A binder for this site on a putative hemocin immunity protein from Brucella has to satisfy several kinds of chemistry at once. Aromatic and aliphatic side chains that favor burial lie among acids, arginines and loop backbone, which need polar partners if they are to give up their water. The binder here is a nanobody, numbered sequentially along its chain rather than by an antibody scheme. All the structures and changes in binding described below come from computation, not measurement.

Target sequence: MEANGKIGPHQGIELKLMLEGKKPLAKFAADNGITAEQLGDADFAPYVKSGRIKQFTVQKFDGFVEWRIYCLPGEEWRAKLCVLMLEKGDDPYFRNLFDENDLHRIDGALLGYEKSDVEFFIETITKRRMQLTGQSI

Starting nanobody: QVQLVESGGGLVQPGGSLRLSCAASGSIDTLSTMGWYRQAPGEQRESVASMYSNGQPRYADSVKGRFTISRDNAKNTVALQMNSLKPEDTAVYYCHASDIGGYTYFMYWGQGTQVTVSS

Here is the predicted structure of the unmutated complex.
């Protein structure tokens, strides 16, 4: 899949873009037991130790899932908002206030995606849902 | 709602092979992980193999070199090729998938399929 027009156009180049100052935040979700090398965020560790990148962590389901959120210094507000949204993401009251596409738009902005890439992503997953659920377009 | 449907379990002699398959259906945005866990009688459920959507596999040490996981992201299917089977591999094998829909994380499990390795 081409980088442009695909879901997650920063996938695989998050650290590079962040060190270049072109991406303010990245996040990775690990199931219980996957290594950082397999997930793809192992190379962040030296920069977290040096303070060039800040790390936040959210665990859910008794530690079965761990989100690791990396941000540039000065962008911690983005990471804190991600943490809040992850902690509230399965709360029915929160989800009644913010539908899935609202969250995708916020997420895209926090991760430094262009609005057109976010809207392409939303359009793509919406078509996929309709095809898989059998709903007419 | 995602449903996982497993197939391919059965009875096999030691040294034999089986191929498990699992298909996800329903309302699926993005599945980050698909894979297998197993549970022998009286034991805790343990991870066997998993694959992220980026194509990176993970294997339990006990199955490395004998089992191969493969994934078709377009069809949301995952397969486990199990070679050189041992009696210790006897267990119920469960398909597992996770879905990261924005800031929501869902875990899905199949009903399980029995694998029995016995002479």
């Amino acid at each position: 899949m081409e980088a442009n027009g695909k879901i997650g156009p920063h996938q695989g180049i998050e650290l590079k873009l962040m060190l270049e100052g072109k991406k303010p935040l990245a996040k990775f979700a690990a199931d219980n037991g996957i290594t950082a090398e397999q997930l793809g965020d192992a190379d962040f560790a030296p920069y977290v130790k040096s303070g060039r990148i800040k790390q936040f962590t959210v665990q859910k389901f008794d530690g079965f899932v761990e989100w690791r959120i990396y941000c540039l210094p000065g962008e911690e507000w983005r990471a804190k908002l991600c943490v809040l949204m992850l902690e509230k993401g399965d709360d029915p009251y929160f989800r009644n206030l913010f539908d899935e596409n609202d969250l995708h738009r916020i997420d895209g902005a926090l991760l430094g995606y262009e609005k057109s890439d976010v809207e392409f992503f939303i359009e793509t997953i919406t078509k996929r849902r309709m095809q898989l659920t059998g709903q007419s377009i | 709602q995602v449903q996982l449907v497993e197939s391919g379990g059965g009875l096999v002699q030691p040294g034999g092979s089986l191929r498990l398959s699992c298909a996800a259906s329903g309302s699926i945005d993005t599945l980050s992980t698909m894979g297998w866990y197993r549970q022998a009688p009286g034991e805790q459920r343990e991870s066997v193999a998993s694959m992220y959507s980026n194509g990176q596999p993970r294997y339990a040490d006990s199955v490395k070199g004998r089992f191969t996981i493969s994934r078709d992201n377009a069809k949301n299917t995952v397969a486990l090729q199990m070679n050189s089977l041992k009696p210790e591999d006897t267990a119920v094998y469960y398909c597992h998938a996770s879905d990261i829909g924005g800031y929501t994380y869902f875990m899905y499990w199949g009903q399980g399929t029995q694998v029995t390795v016995s002479s």

In the starting model, CDR1 lies against the target's Asp31, Arg129 and Leu132, while CDR2 follows the target from Asp31 to Leu39. CDR3 reaches a hydrophobic patch formed by the target's Phe61, Phe64, Val65 and Trp67, along with the neighboring helices. Each variant is built on the best design so far, the incumbent, and compared with it.

Following Asn54Lys and Tyr103Arg, the target is predicted to be bound worse than by the incumbent. The binder's Asn54, in CDR2, only grazes the target, but its Tyr103, in CDR3, rests against the target's Cys82, Met85 and Leu86 and hydrogen-bonds to Asp107. The variant has no reliable modelled pose, so its new contacts are unknown. A charged group may suit those nonpolar neighbors poorly, though either substitution could be responsible.

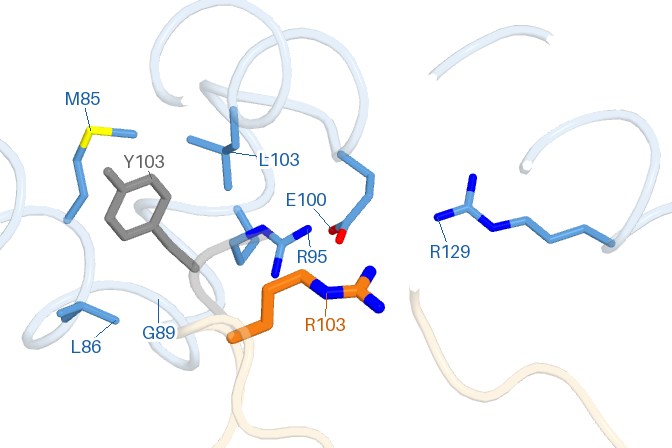
Tyr103Arg laid onto the incumbent's pose near the target's Met85, Leu86 and Arg95, with the old side chain gray, the new one orange and target residues blue. The close-ups each come from a single predicted structure, whose polar contacts are dashed; the description keeps to bonds found in a majority of the models.

The Gln56Glu form of the binder is expected to grip the target less tightly. In CDR2, Gln56 leans on the target's Gln38. Glutamate has nearly the same shape, so the cost plausibly comes from placing a charge against a neutral partner, but the variant's position on the target is too uncertain to confirm this.

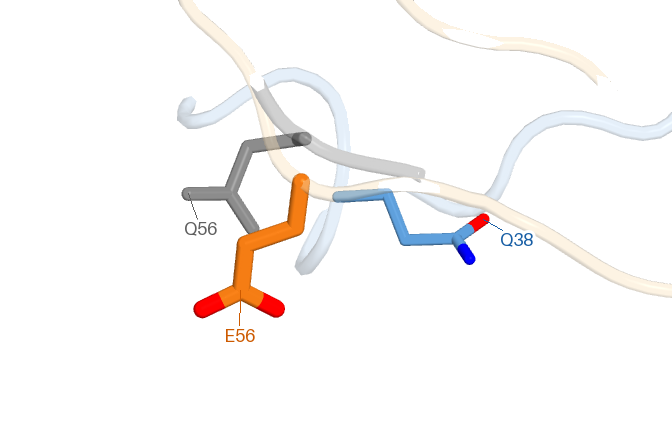
Gln56Glu laid onto the incumbent's pose beside the target's Gln38.

Asp29Gln with Tyr103Gln yields a binder that is predicted to hold the target less firmly. Asp29, in CDR1, forms a salt bridge with the target's Arg129, which a neutral amide cannot reproduce. Glutamine at 103 also lacks tyrosine's broad ring. No dependable pose emerges, and the two possible losses cannot be separated.

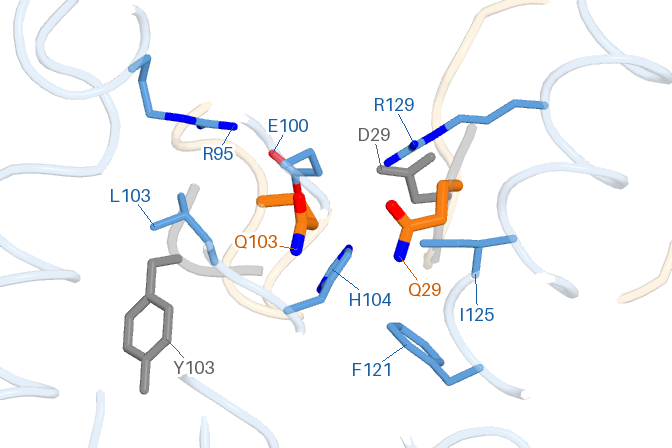
Asp29Gln and Tyr103Gln laid onto the incumbent's pose, with the target's Arg95, Leu103, His104 and Arg129.

For Arg58Met with Tyr105Trp, computed binding is lower. Arg58, in CDR2, hydrogen-bonds to the backbone of the target's Gly33. Tyr105, in CDR3, sets its ring against the target's Phe61, Val65 and Trp67 while hydrogen-bonding to Asp31. The model cannot place the variant with confidence, but methionine lacks arginine's donors, and tryptophan is bulkier than tyrosine and has no hydroxyl, so both polar links are at risk.

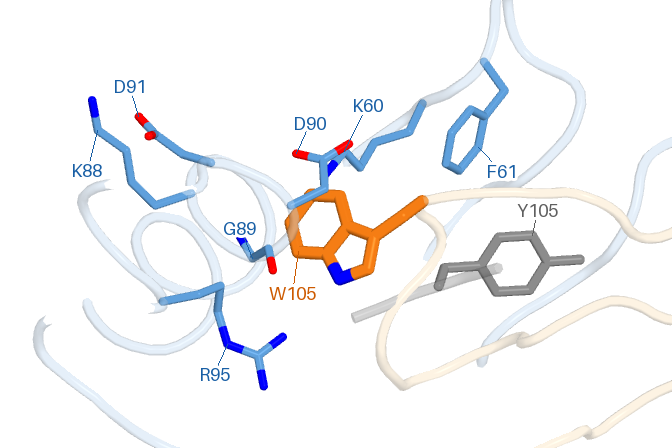
Tyr105Trp laid onto the incumbent's pose near the target's Phe61, Gly89 and Arg95.

Following Tyr52Phe and Tyr105Asp, predicted binding falls below the incumbent's. Tyr52, in CDR2, hydrogen-bonds to the backbone of the target's Asp31 and lies against Ile34 and Leu39. Phenylalanine keeps the ring without the hydroxyl, while aspartate at 105 would bring an acid to a hydrophobic patch that already borders the target's Asp31. Either could hurt, and the pose is too doubtful to say which does.

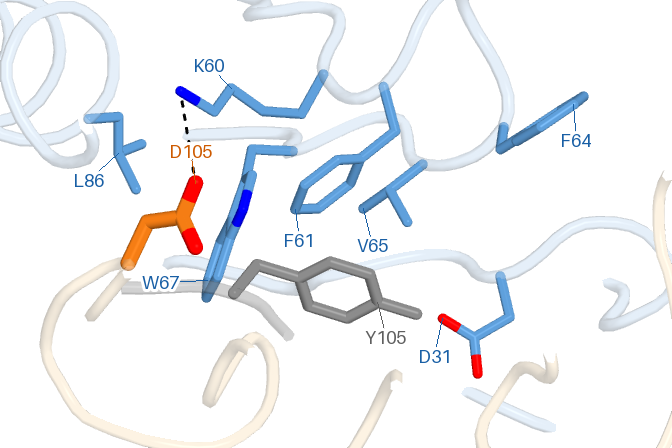
Tyr105Asp with the target's Asp31, Phe61, Val65 and Trp67.

The Tyr52Asn form is also predicted to grip less tightly. This single substitution shows that position 52 matters in its own right. Although no trustworthy pose is available, asparagine is probably too short to cover the target's Ile34 and Leu39 and still reach the backbone of Asp31.

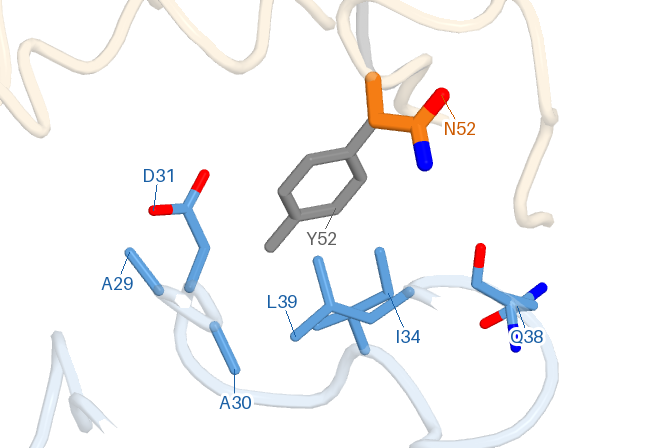
Tyr52Asn laid onto the incumbent's pose near the target's Asp31, Ile34 and Leu39.

Ile28Val with Thr33His yields a binder with a weaker expected hold than the incumbent's. Both lie in CDR1, where Ile28 touches the target's Leu132 and Thr33 hydrogen-bonds to its Asp31. Valine shortens the nonpolar reach, and histidine may be too large to sit where the small hydroxyl does. With the pose unresolved, both explanations remain conjecture.

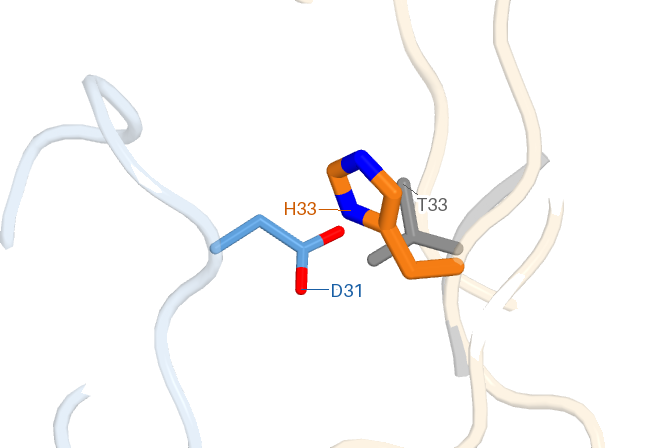
Thr33His laid onto the incumbent's pose beside the target's Asp31.

For Tyr52Glu with Arg58Thr, predicted binding is lower. Glutamate removes the ring from beside the target's Ile34 and Leu39 and brings negative charge near its Asp31, while threonine probably cannot reach the target's Gly33 as arginine does. Again the model settles on no credible pose, and the starting design remains the incumbent.

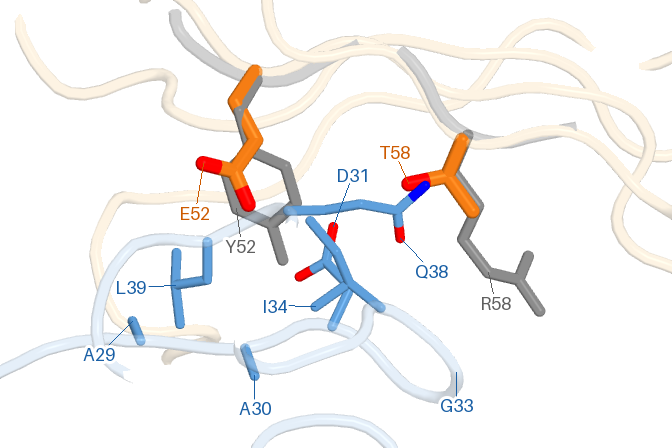
Tyr52Glu and Arg58Thr laid onto the incumbent's pose near the target's Asp31, Gly33, Ile34 and Leu39.

Following Gly101Glu, Gly102Tyr and Thr104Arg, all in CDR3, the target is predicted to be bound better. The two glycines make little contact, whereas the new Tyr102 lies against the target's His104. Arg104 trades threonine's hydrogen bonds to the target's Gly89 backbone and Arg95 for packing against those residues. The pose shifts, adding contacts from the binder's Ile28, Ile100 and Tyr105 to the target's Arg128, Trp67 and Asp31, respectively. This extra packing may outweigh the like charges that appear, with Glu101 near the target's Glu100 and Arg104 near its Arg95. No single substitution can take the credit, and all three pass into the new incumbent.

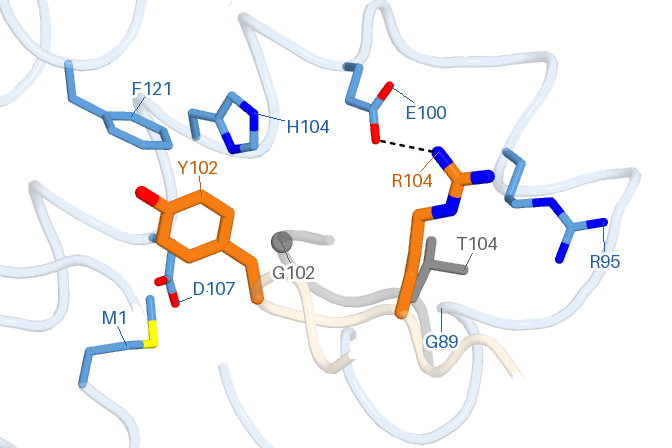
Gly102Tyr and Thr104Arg with the target's Gly89, Arg95, Glu100 and His104.

The Asn54Thr form is expected to grip about as tightly as the incumbent. Asn54 now hydrogen-bonds to the backbone of the target's Gln38, whereas threonine merely brushes its Gly5. Elsewhere, the binder's Ser53 and Ile100 gain hydrogen bonds to the target's Gly5 and Lys6, while contacts with its Arg128 and Ala29 disappear. The exchanges seem to cancel, and Asn54 stays.

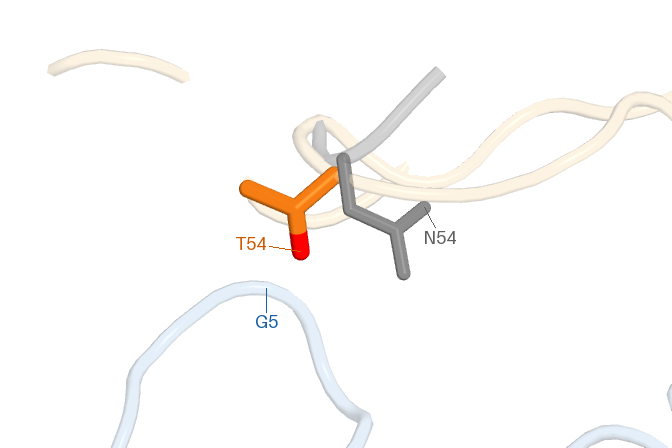
Asn54Thr near the target's Gly5, with the old binder laid onto the new pose.

His96Asn, Glu101Leu and Arg104Asp together yield a binder predicted to hold the target far less firmly. In the incumbent, the CDR3 residue His96 only skims the target's Asn32, and the other two positions sit near like charges. Removing those apparent repulsions might look helpful, yet the variant has no convincing pose. The contacts do not explain the size of the drop, a warning against judging a residue by its nearest charged neighbor alone.

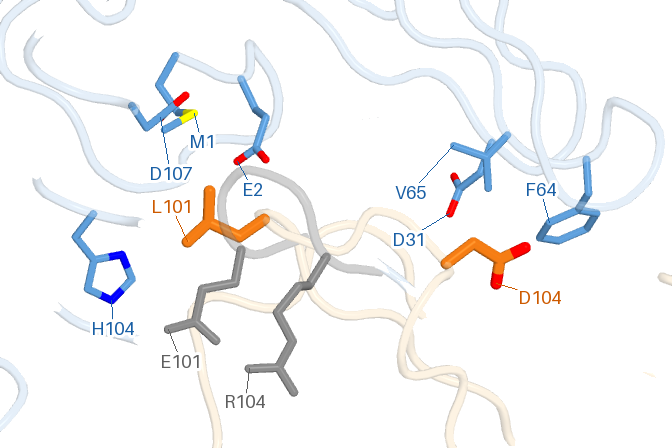
Glu101Leu and Arg104Asp laid onto the incumbent's pose, with the target's Asp31, Phe64, His104 and Asp107.

For Ser32Asn with Tyr102Gly, computed binding is much higher. Position 32, in CDR1, makes only glancing contact before and after. The restored Gly102 gives up the ring's contact with the target's His104 but hydrogen-bonds through its backbone to the target's Lys27. The binder's Tyr103 now lies against the target's Gly89, Leu103 and His104, losing its contact with Leu86 and its hydrogen bond to Asp107. Glycine may let the loop settle more closely, although its effect is not isolated. Both substitutions are carried forward.

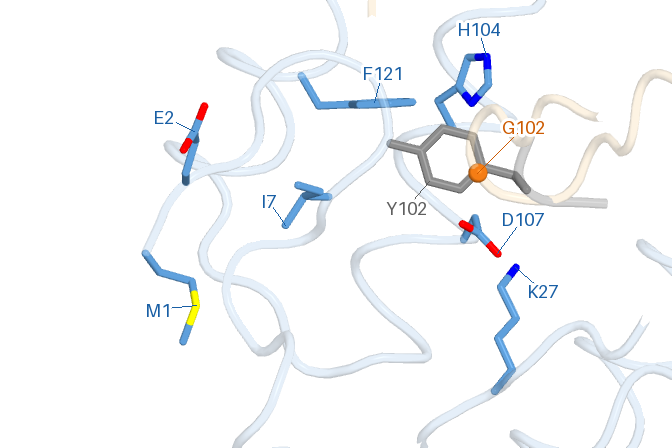
Tyr102Gly with the target's Lys27, His104 and Asp107.

Following Asn32Met and His96Tyr, the target is predicted to be bound about as well as before. Methionine at 32 is as marginal a contact as asparagine. His96 by now hydrogen-bonds to the target's Asn32 and touches its Phe64, and tyrosine keeps both interactions while adding a hydrogen bond to the target's Asp31. The added contact brings no clear gain, so the incumbent stands.

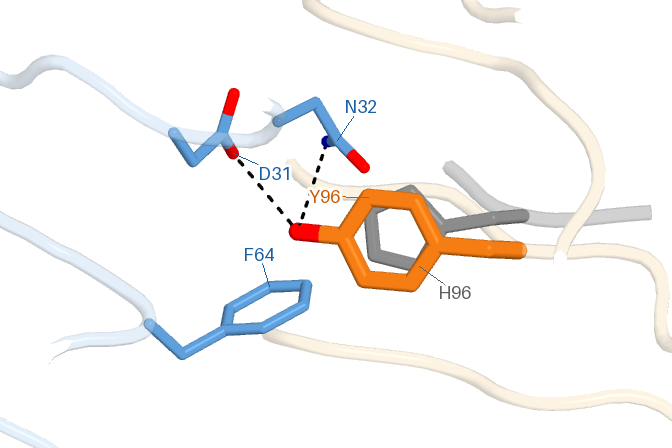
His96Tyr with the target's Asp31, Asn32 and Phe64.

The Arg104Trp form is predicted to grip more tightly. Arg104 forms a salt bridge with the target's Asp90 but also presses against its positively charged Arg95. Tryptophan lies against the target's Gly89, Arg95 and Leu103 and hydrogen-bonds to the Gly89 backbone, so a neutral ring with its own donor plausibly suits this arrangement. The pose also shifts, and the binder's Asn54 bonds to the backbone of the target's Gln38 while its His96 loses the bond to the target's Asn32. Trp104 enters the incumbent.

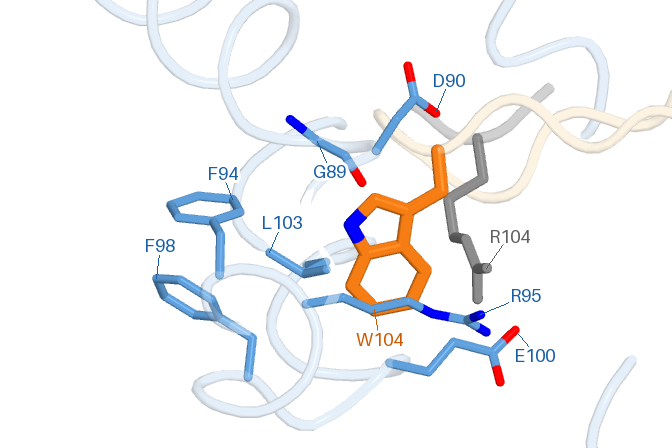
Arg104Trp with the target's Gly89, Asp90, Arg95 and Leu103.

Pro57Thr with Trp104Arg yields a binder expected to hold the target more firmly. In CDR2, threonine preserves proline's backbone hydrogen bond to the target's Gln38. The returning Arg104 gives up the ring's packing and forms a salt bridge with the target's Glu100, though it lies near Arg95 and Arg129. The binder's Tyr52 moves its hydrogen bond from the target's Asp31 to the backbone of the target's Asn32, and CDR1 rearranges its contacts with the target's arginines. Since tryptophan outdid arginine alongside Pro57, the gain probably depends on Thr57, perhaps through added backbone freedom, but Thr57 is never tested with Trp104. Both substitutions are kept.

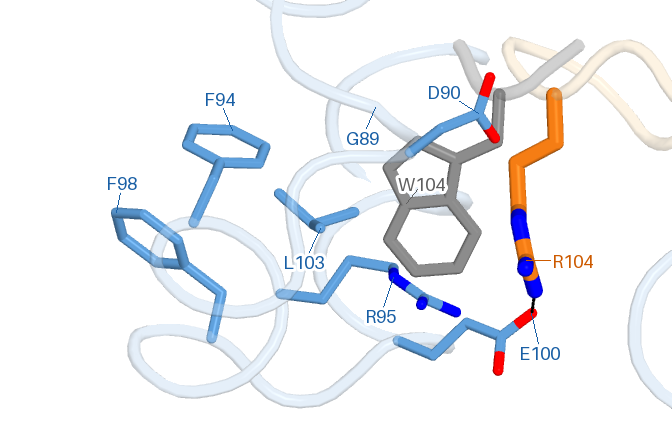
Trp104Arg with the target's Asp90, Arg95, Glu100 and Leu103.

For Thr33Pro with Tyr103Asn, predicted binding is far lower. Thr33 hydrogen-bonds to the target's Asp31 and touches its Asn32, whereas proline makes no lasting contact. Tyr103 fits among the target's Met85, Gly89, Leu103, His104 and Asp107, whereas asparagine only brushes its surroundings. The binder adopts a different pose, suggesting that it has lost anchoring at one or both positions.

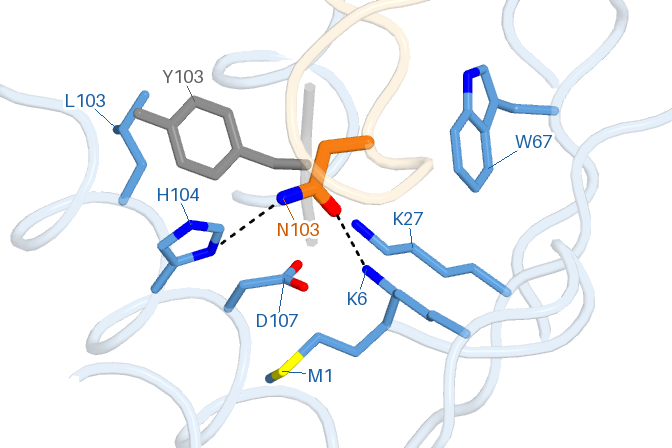
Tyr103Asn with the target's Lys27, Trp67, Leu103, His104 and Asp107.

The best design overall is therefore the one made by Pro57Thr and Trp104Arg. It differs from the start by Ser32Asn, Pro57Thr, Gly101Glu and Thr104Arg, and it is predicted to bind far better, with a confidently modelled interface.

Final nanobody: QVQLVESGGGLVQPGGSLRLSCAASGSIDTLNTMGWYRQAPGEQRESVASMYSNGQTRYADSVKGRFTISRDNAKNTVALQMNSLKPEDTAVYYCHASDIEGYRYFMYWGQGTQVTVSS

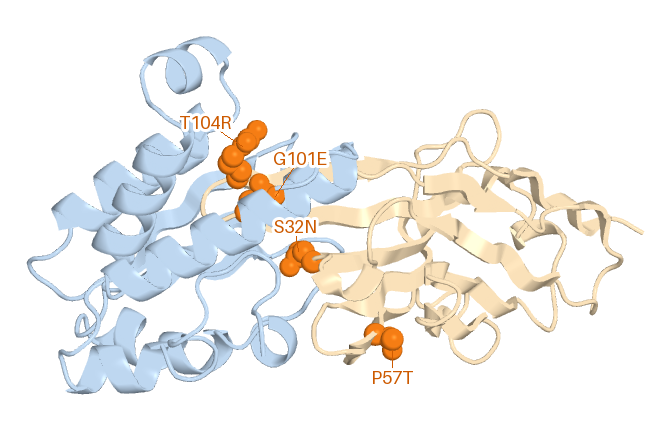
The final complex, with the target pale blue, the binder pale orange and the side chains that differ from the start as orange spheres.

Against this target, the predictions favor tyrosines at binder positions 52, 103 and 105. Tyr52 combines packing with backbone hydrogen bonds around the target's Asn32 and Ile34, Tyr103 sits between its helices at Met85 and Leu103, and Tyr105 links its Phe61 and Val65 to Asp31. Every variant replacing one of these rings fares worse, though only position 52 is tested alone. The binder's Tyr37, Ile100, Met107 and Trp109 cover more of the aromatic patch.

Around that core, the models favor a small hydroxyl at binder position 33 for the target's Asp31, arginine at 58 for its Gly33 backbone, and neutral glutamine at 56 with threonine at 57 beside its Gln38. In CDR3, they favor glycine at 102 and acids at 99 and 101, which pair with the target's Arg128 and Arg129. Position 104 suits a large side chain that can donate hydrogen bonds, arginine or tryptophan depending on context, while 54 and 96 tolerate some change. The predictions argue against shrinking the tyrosines, putting an acid at 56, or stripping out charges merely because a like charge lies nearby.